# Changes to a minibinder against mL53

The target is large ribosomal subunit protein mL53 from Synchytrium.

Target sequence: MLKFIEKVTVRSSPSVRSARTFLDSLYPDKNRAQNPKCVISVNISDSIETPSIEVIYKDKKSIKLDPSSMSAAEILKDINQHSRKLQMMEDINAS

Starting minibinder: SLKEKLDSPLFRAFMYALEALAKVGNRYQEVKDGPQSAESEKELALLKGMIDAIRAIIANIEQQEREVAEYFA

Predicted complex (target, then binder):
Amino acid sequence: MLKFIEKVTVRSSPSVRSARTFLDSLYPDKNRAQNPKCVISVNISDSIETPSIEVIYKDKKSIKLDPSSMSAAEILKDINQHSRKLQMMEDINAS
Amino acid sequence: SLKEKLDSPLFRAFMYALEALAKVGNRYQEVKDGPQSAESEKELALLKGMIDAIRAIIANIEQQEREVAEYFA
Repeated sequence: MLKFIEKVTVRSSPSVRSARTFLDSLYPDKNRAQNPKCVISVNISDSIETPSIEVIYKDKKSIKLDPSSMSAAEILKDINQHSRKLQMMEDINAS
Repeated sequence: SLKEKLDSPLFRAFMYALEALAKVGNRYQEVKDGPQSAESEKELALLKGMIDAIRAIIANIEQQEREVAEYFA
């Protein structure tokens, strides 16, 4: 997941389940090993009323997602869509 | 409900532990990528110990959540 991602920023209250599930999916060591330089910025606070997940890819495209209205599966699907495009482009260039 | 009263503190604690893990992990990588010295090697060892401790806390919270879910199953 993180291979083509430069930065992930998560801002959330401590009660948002899709944000927790998303964050939990980031920490398997294999994801970190794919891109050790990916910055994962997490801000958890009761004062955050509008949670957000922002992803900046290595090609500088960015997306911003609302975890209060999305399941973790929907969040991952949206994030992986651009990563799969970048992987396909890399595979074409390597052939 | 009693289940909700037990789940909410654990869920909150898990979220704050994830925030802490991200902060320490970012600092670990920052030091690893920067100038190397005897001082930076000591800081990396300390940060790795903190990462291991936070991961142990997360695993403990997950176990407590499983125990709560099993009690109310």

All structures and outcomes here are model predictions, and none has been checked by experiment.

## The surface around target Pro14 and Arg20

The first variant makes Phe11Tyr, Phe14Lys, Asp33Asn and Glu62Met in the starting binder, which serves as the reference until a variant outranks it. On the binder's first helix, Phe11 covers target Pro14 through Arg17 plus Arg20, Phe14 rests on target Arg20 and Asp24, and Asp33 pairs with target Lys37. Glu62, on the second helix, has no steady partner. Predicted binding is greatly reduced. Tyr11 hydrogen-bonds to target Arg17 but leaves the Pro14 loop, and Asn33 loses the salt bridge. Lys14 pairs with target Asp24, though repulsion from Arg20 may offset this.

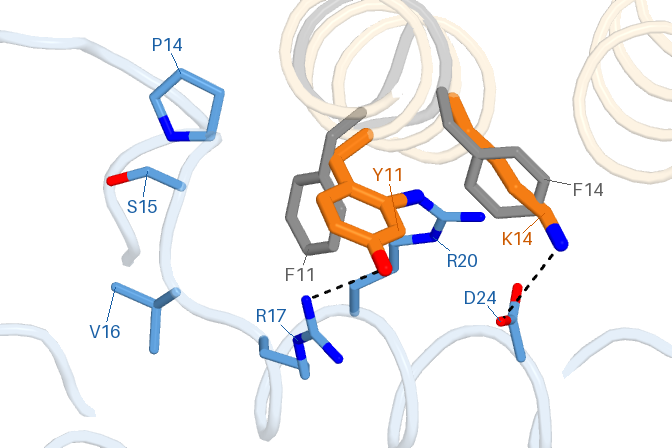
Phe11Tyr and Phe14Lys near target Pro14, Arg17, Arg20 and Asp24, with old side chains gray, new ones orange and target residues blue. Throughout, dashed lines are the polar contacts of just the one model drawn; the text goes by what most predictions agree on, which may be fewer bonds.

Next come Phe11Gln, Arg12His, Glu19Tyr and Glu65Asn. Besides Phe11, these replace Arg12 and Glu65, salt-bridged to target Asp46 and Arg20 respectively, and Glu19, which lies along target Val42 to Ile44 and hydrogen-bonds to the Ile44 backbone. The variant ranks far lower. It cannot be placed reliably on the target, so no single change can be blamed.

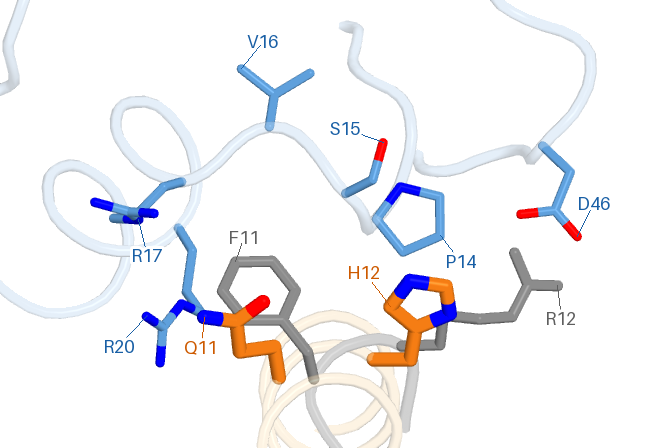
Phe11Gln and Arg12His near target Pro14, Arg17, Arg20 and Asp46.

Arg12Lys, Tyr16Phe, Ala22Gly and Gln29Leu follow. Arg12 and Tyr16 both touch target Pro14, with Tyr16 also reaching Ile44; Ala22 sits against target Ile40 and Val42, and Gln29 against Pro36. Predicted binding drops sharply. Phe16 and Leu29 keep their partners, but Lys12 misses target Asp46 and Gly22 only grazes the surface. Glycine probably leaves a gap and may loosen the helix.

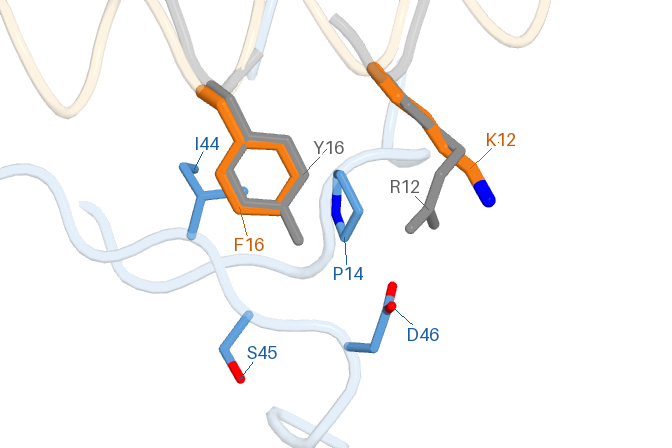
Tyr16Phe and Arg12Lys beside target Pro14, Ile44 and Asp46.

Arg12Leu, Phe14Trp, Glu19Asp and Glu65Phe alter the binder's links to target Asp46, Asp24, Ile44 and Arg20, respectively. This combination ranks far lower, and its position on the target is uncertain. Removing the charges at 12 and 65 plausibly contributes.

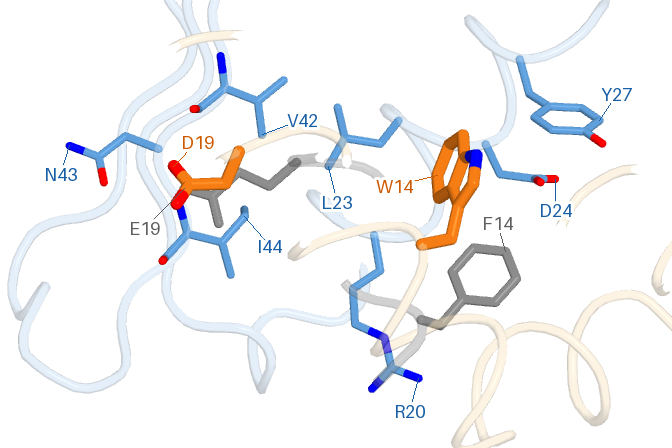
Glu19Asp and Phe14Trp with target Arg20, Asp24, Val42 and Ile44.

## Target Leu23, Tyr27 and the Ile44 strand

Phe14Leu comes with Met15Ala, Leu18Ile and Arg55Ile. Next to Phe14, Met15 spans target Pro14, Arg20 and Ile44, and Leu18 meets target Leu23 and Tyr27. Arg55, on the second helix, pairs with target Asp29. Predicted binding is much reduced. No dependable complex emerges, perhaps because the smaller side chains underfill the central hydrophobic contact.

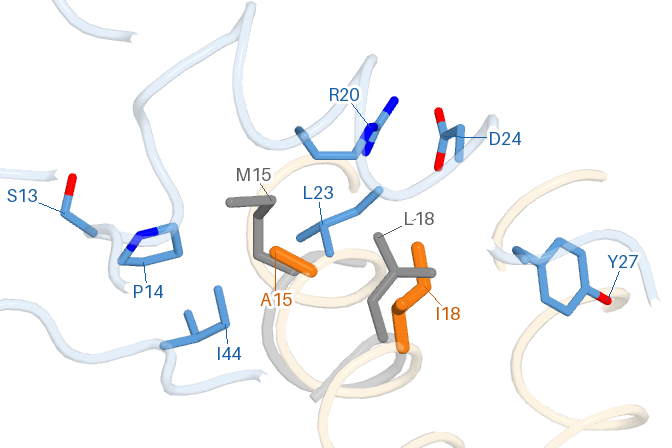
Met15Ala and Leu18Ile among target Pro14, Leu23, Tyr27 and Ile44.

Met15Gln, Ala22Leu, Arg55His and Glu65Leu replace residues touching target Ile44, Val42, Asp29 and Arg20, respectively. The ranking falls steeply, again without a trustworthy placement. Polarity at 15, crowding at 22 and lost charge pairs are all possible causes.

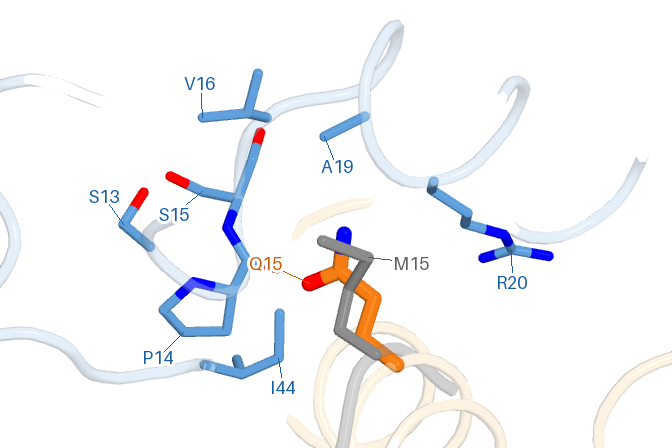
Met15Gln, overlaid on the reference pose, near target Pro14, Arg20 and Ile44.

Glu19Gln neutralizes the residue bonded to the target's Ile44 backbone, while Gly25Tyr adds a ring where glycine just brushes target Arg32. Predicted binding is essentially unchanged, and the reference stays. Gln19 keeps the backbone bond, which therefore seems not to need a charge. Tyr25 meets target Tyr27 as Leu18 leaves it, possibly an even trade.

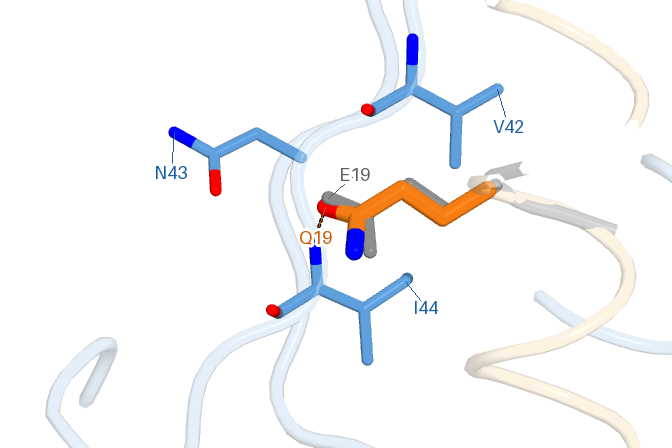
Glu19Gln along target Val42, Asn43 and Ile44.

The next variant carries Phe14Trp, Tyr16Gln, Leu21Gln and Arg55Ile, at residues touching target Arg20, Ile44, Tyr27 and Asp29, respectively. It ranks lower. Trp14 gains target Leu23 and Gln21 stays on Tyr27, but Gln16 scarcely reaches Ile44 and Ile55 has no partner. These losses likely outweigh the extra packing.

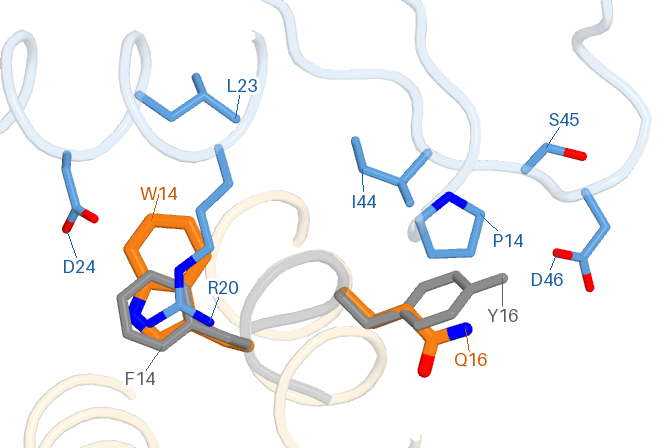
Phe14Trp and Tyr16Gln with target Pro14, Arg20, Leu23 and Ile44.

## Polar groups along the target's loop, strand and helix

Phe11Gln and Glu19Gln are now paired, replacing the ring over the target's Pro14 loop and the acid beside Ile44. Predicted binding is improved, and this becomes the reference. Gln11 hydrogen-bonds to the target's Pro14 backbone and to Arg17 and Arg20, while Gln19 retains its backbone bond. An amide both donates and accepts hydrogen bonds, which probably suits this polar site better than a ring. Neither change is tested alone, however, and Gln11 did not rescue the second variant.

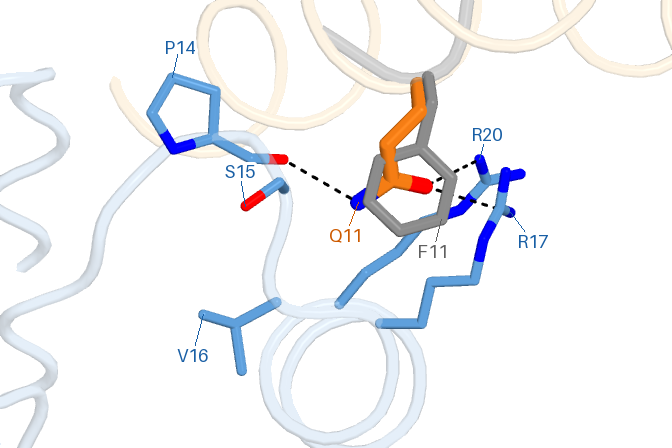
Phe11Gln beside target Pro14, Arg17 and Arg20.

Gln19Glu restores the acid beside target Ile44, together with Asp33Asn, Glu62Tyr and Glu65Asp. In the new reference, Asp33 only skims target Lys37, Glu62 sits near the like-charged target Asp24, and Glu65 pairs with Arg20. The variant ranks far lower. Glu19 and Asp65 keep the same bonds, Tyr62 has no partner, and Gln11 loses its bond to target Arg17. Such modest differences do not explain the size of the drop.

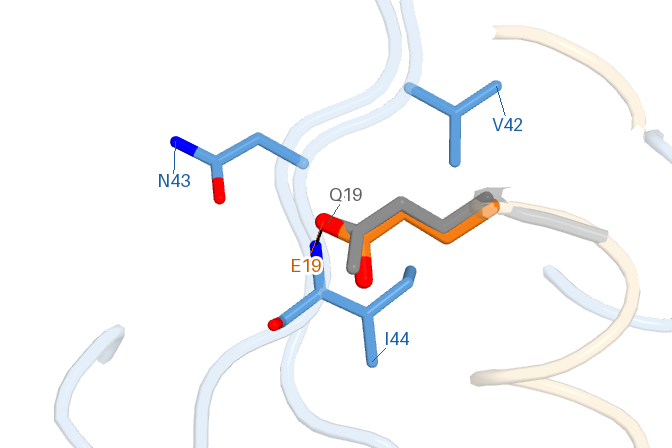
Gln19Glu against target Val42, Asn43 and Ile44.

Leu18Asn, Gln19Ser, Ala22Arg and Glu62Gln come next. Leu18 lies against target Arg20, Leu23 and Tyr27, Gln19 and Ala22 against the Val42 strand, and Glu62 near Asp24. A large reduction in predicted binding follows, with no reliable docked arrangement. Polar groups at 18 and 22 probably fit their hydrophobic surroundings poorly.

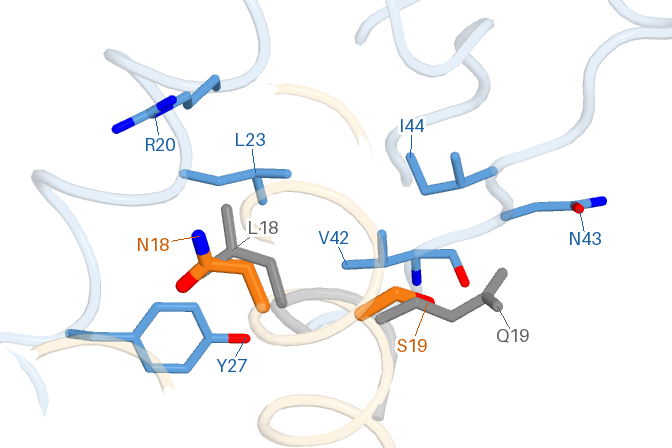
Leu18Asn and Gln19Ser, overlaid on the reference pose, near target Leu23, Tyr27 and Ile44.

## The rim at target Asp24, Tyr27 and Arg32

Ala20Leu, Gly25Tyr, Ile58Lys and Tyr71Phe all alter binder positions without steady target contact. The variant ranks higher and becomes the reference, carrying all four forward. Tyr25 lies against target Tyr27 and Arg32, Lys58 forms a salt bridge with Asp24, and Leu18 shifts from Tyr27 to Asp24. Leu20 and Phe71 stay off the target. A wider interface is the likely benefit, although Tyr25 brought no net gain in its earlier pairing and no change is isolated.

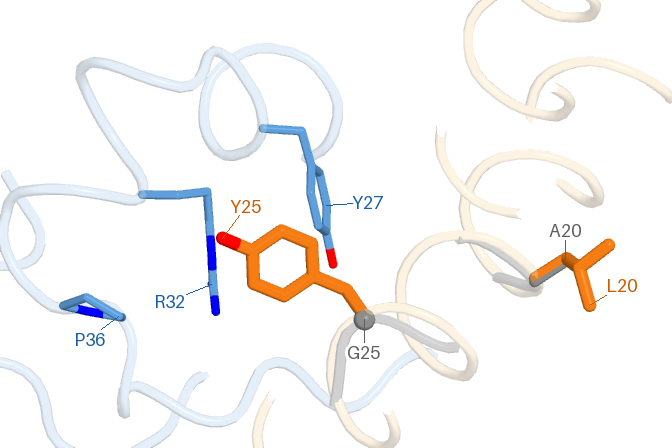
Gly25Tyr and Ala20Leu, shown with target Tyr27, Arg32 and Pro36.

Arg12Lys, Leu18Asp, Gln19Glu and Glu62Lys replace residues next to target Asp46, Leu23, Ile44 and Asp24, respectively. Predicted binding is reduced. Lys12 keeps the salt bridge this time, and Glu19 keeps the backbone bond. Lys62 pairs with target Asp24, but Lys58 loses that pairing and Tyr25 leaves target Tyr27. Asp18 brings a negative charge close to Asp24, which may unsettle this region.

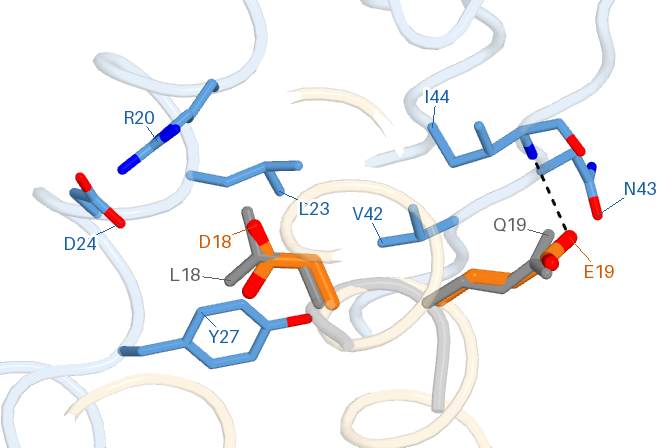
Leu18Asp and Gln19Glu with target Leu23, Asp24, Tyr27 and Ile44.

Arg12Leu and Leu18Met change the partner of target Asp46 and the residue against target Arg20, Leu23 and Asp24. This pair ranks lower. Leu12 still touches target Pro14 but cannot form a salt bridge, and Met18 trades Arg20 and Asp24 for Tyr27. Either difference could be responsible.

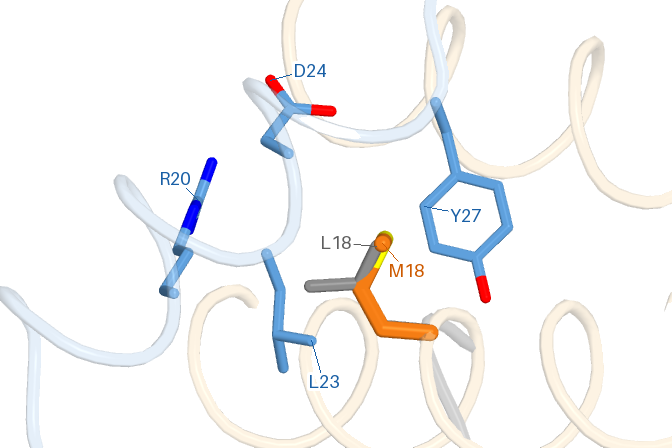
Leu18Met among target Arg20, Leu23, Asp24 and Tyr27.

## The target's charged side chains and their neighbors

Gln11Ile, Phe14Leu, Asp33Glu and Glu62Leu affect the hydrogen bonds around target Arg17, the ring over Arg20 and Asp24, and the acids near target Lys37 and Asp24. Predicted binding falls a long way. Glu33 reaches Lys37 and Leu62 removes a like charge, but Ile11 cannot make the amide's bonds and Leu14 touches only Arg20. The losses at 11 and 14 probably dominate.

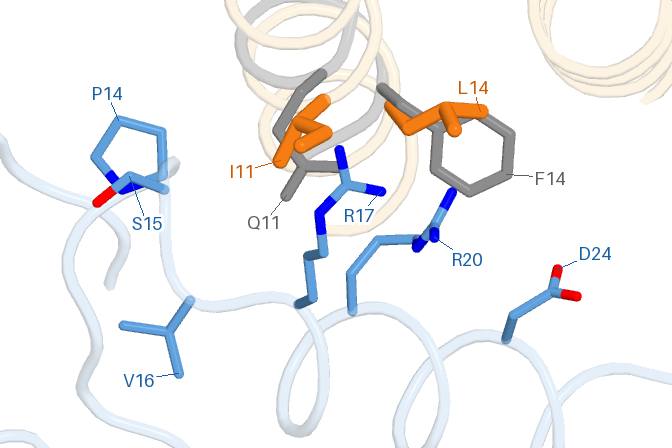
Gln11Ile and Phe14Leu near target Pro14, Arg17, Arg20 and Asp24.

Phe14Gln is combined with Asn26Leu, Arg55Lys and Lys58His. Phe14 and Lys58 both meet target Asp24, Asn26 bonds to the target's Ile40 backbone, and Arg55 engages Asp29 and now also the Tyr27 backbone. The variant sits far below the reference. Gln14 leaves Asp24, Leu26 merely touches target Val39, Lys55 keeps only its salt bridge, and His58 offers a hydrogen bond instead of a charge pair. The lost backbone bonds may be especially costly.

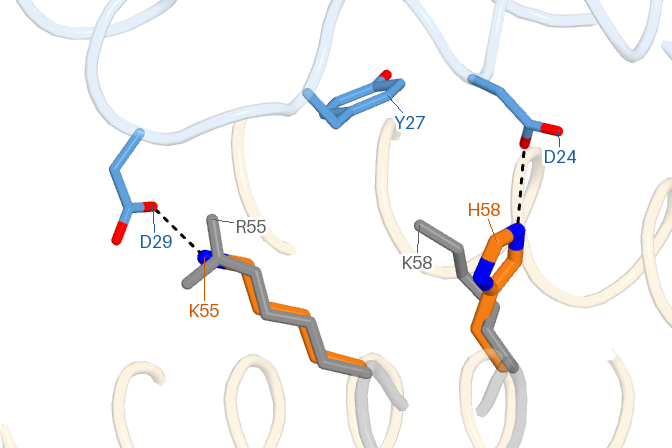
Arg55Lys and Lys58His facing target Asp24, Tyr27 and Asp29.

Gln11Glu, Gln29Asn, Asp33Glu and Glu62Arg change residues beside target Arg17, Pro36, Lys37 and Asp24, respectively. Predicted binding is strongly reduced. Glu11, Glu33 and Arg62 all form salt bridges, and Asn29 bonds to the Pro36 backbone. However, Glu11 gives up the bonds to target Pro14 and Arg20, and Arg62 approaches the like-charged Arg20. Exposed salt bridges are often weak and may not repay these costs.

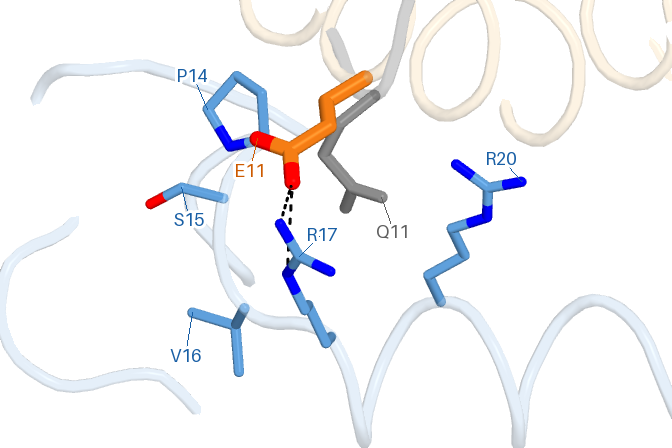
Gln11Glu beside target Pro14, Arg17 and Arg20.

Met15Tyr, Leu18Trp, Asp33Trp and Glu65Trp put aromatic rings at positions facing target Ile44, Leu23, Lys37 and Arg20, respectively. The result ranks far lower, and its binding mode is unresolved. The rings at 15 and 18 may be too bulky.

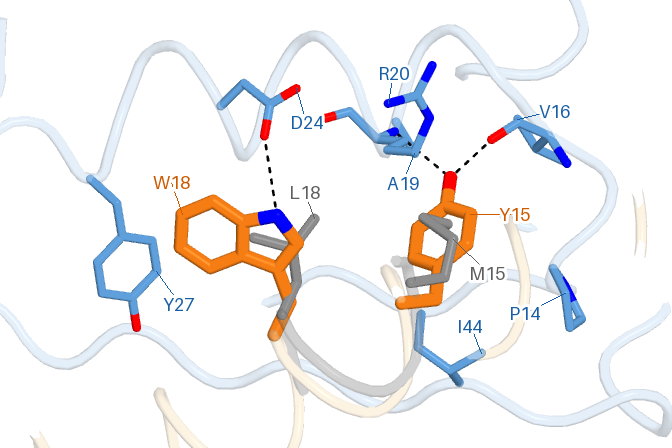
Met15Tyr and Leu18Trp with target Pro14, Arg20, Tyr27 and Ile44.

Tyr16His, Arg55Gln, Glu62Ile and Glu65Ala replace the ring on target Pro14 and Ile44, and the charges near target Asp29, Asp24 and Arg20. Predicted binding is much reduced. His16 keeps only Ile44, Gln55 hardly reaches target Tyr27, and Ile62 and Ala65 have no steady partners. The second helix has probably lost much of its grip.

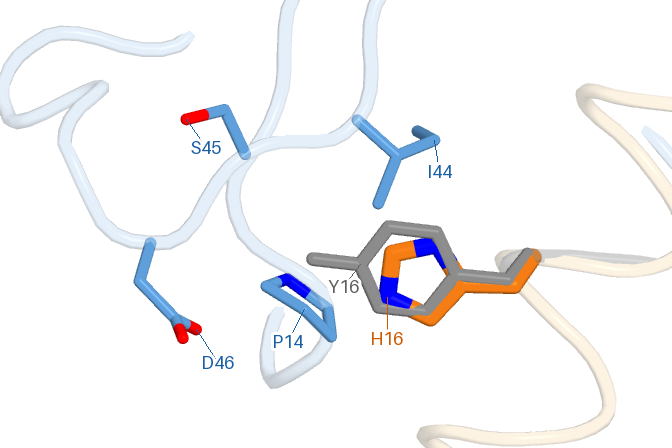
Tyr16His near target Pro14, Ile44 and Asp46.

## The whole interface

The best design is the reference carrying Phe11Gln, Glu19Gln, Ala20Leu, Gly25Tyr, Ile58Lys and Tyr71Phe. It ranks far above the start, and its interface is predicted with confidence.

Final minibinder: SLKEKLDSPLQRAFMYALQLLAKVYNRYQEVKDGPQSAESEKELALLKGMIDAIRAIKANIEQQEREVAEFFA

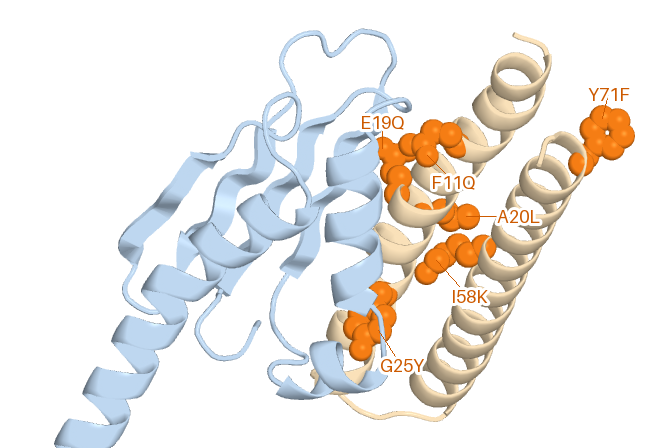
The final complex, with the target pale blue, the binder pale orange and side chains that differ from the start as orange spheres.

Because changes always come in groups, the preferences at single positions are inferences. The predictions favor a hydrophobic center on the binder's first helix: Phe14, Met15, Tyr16, Leu18, Leu21 and a small Ala22, covering target Pro14, Arg20, Leu23, Tyr27, Val42 and Ile44. Tyr25 extends this surface to target Arg32. Around it they favor amides that hydrogen-bond to the target's backbone: Gln11 at Pro14, Gln19 at Ile44 and Asn26 at Ile40. At the edges they favor long, complementary charges, with binder Arg12, Arg55, Lys58 and Glu65 facing target Asp46, Asp29, Asp24 and Arg20, respectively.

The predictions argue against shrinking the central side chains, adding much bulk or polarity at 15, 18 or 22, removing the edge charges, and trading backbone hydrogen bonds for new salt bridges. They also discourage placing a charge near target Arg20 and Asp24 without considering both, since a group attracted to one can be repelled by the other.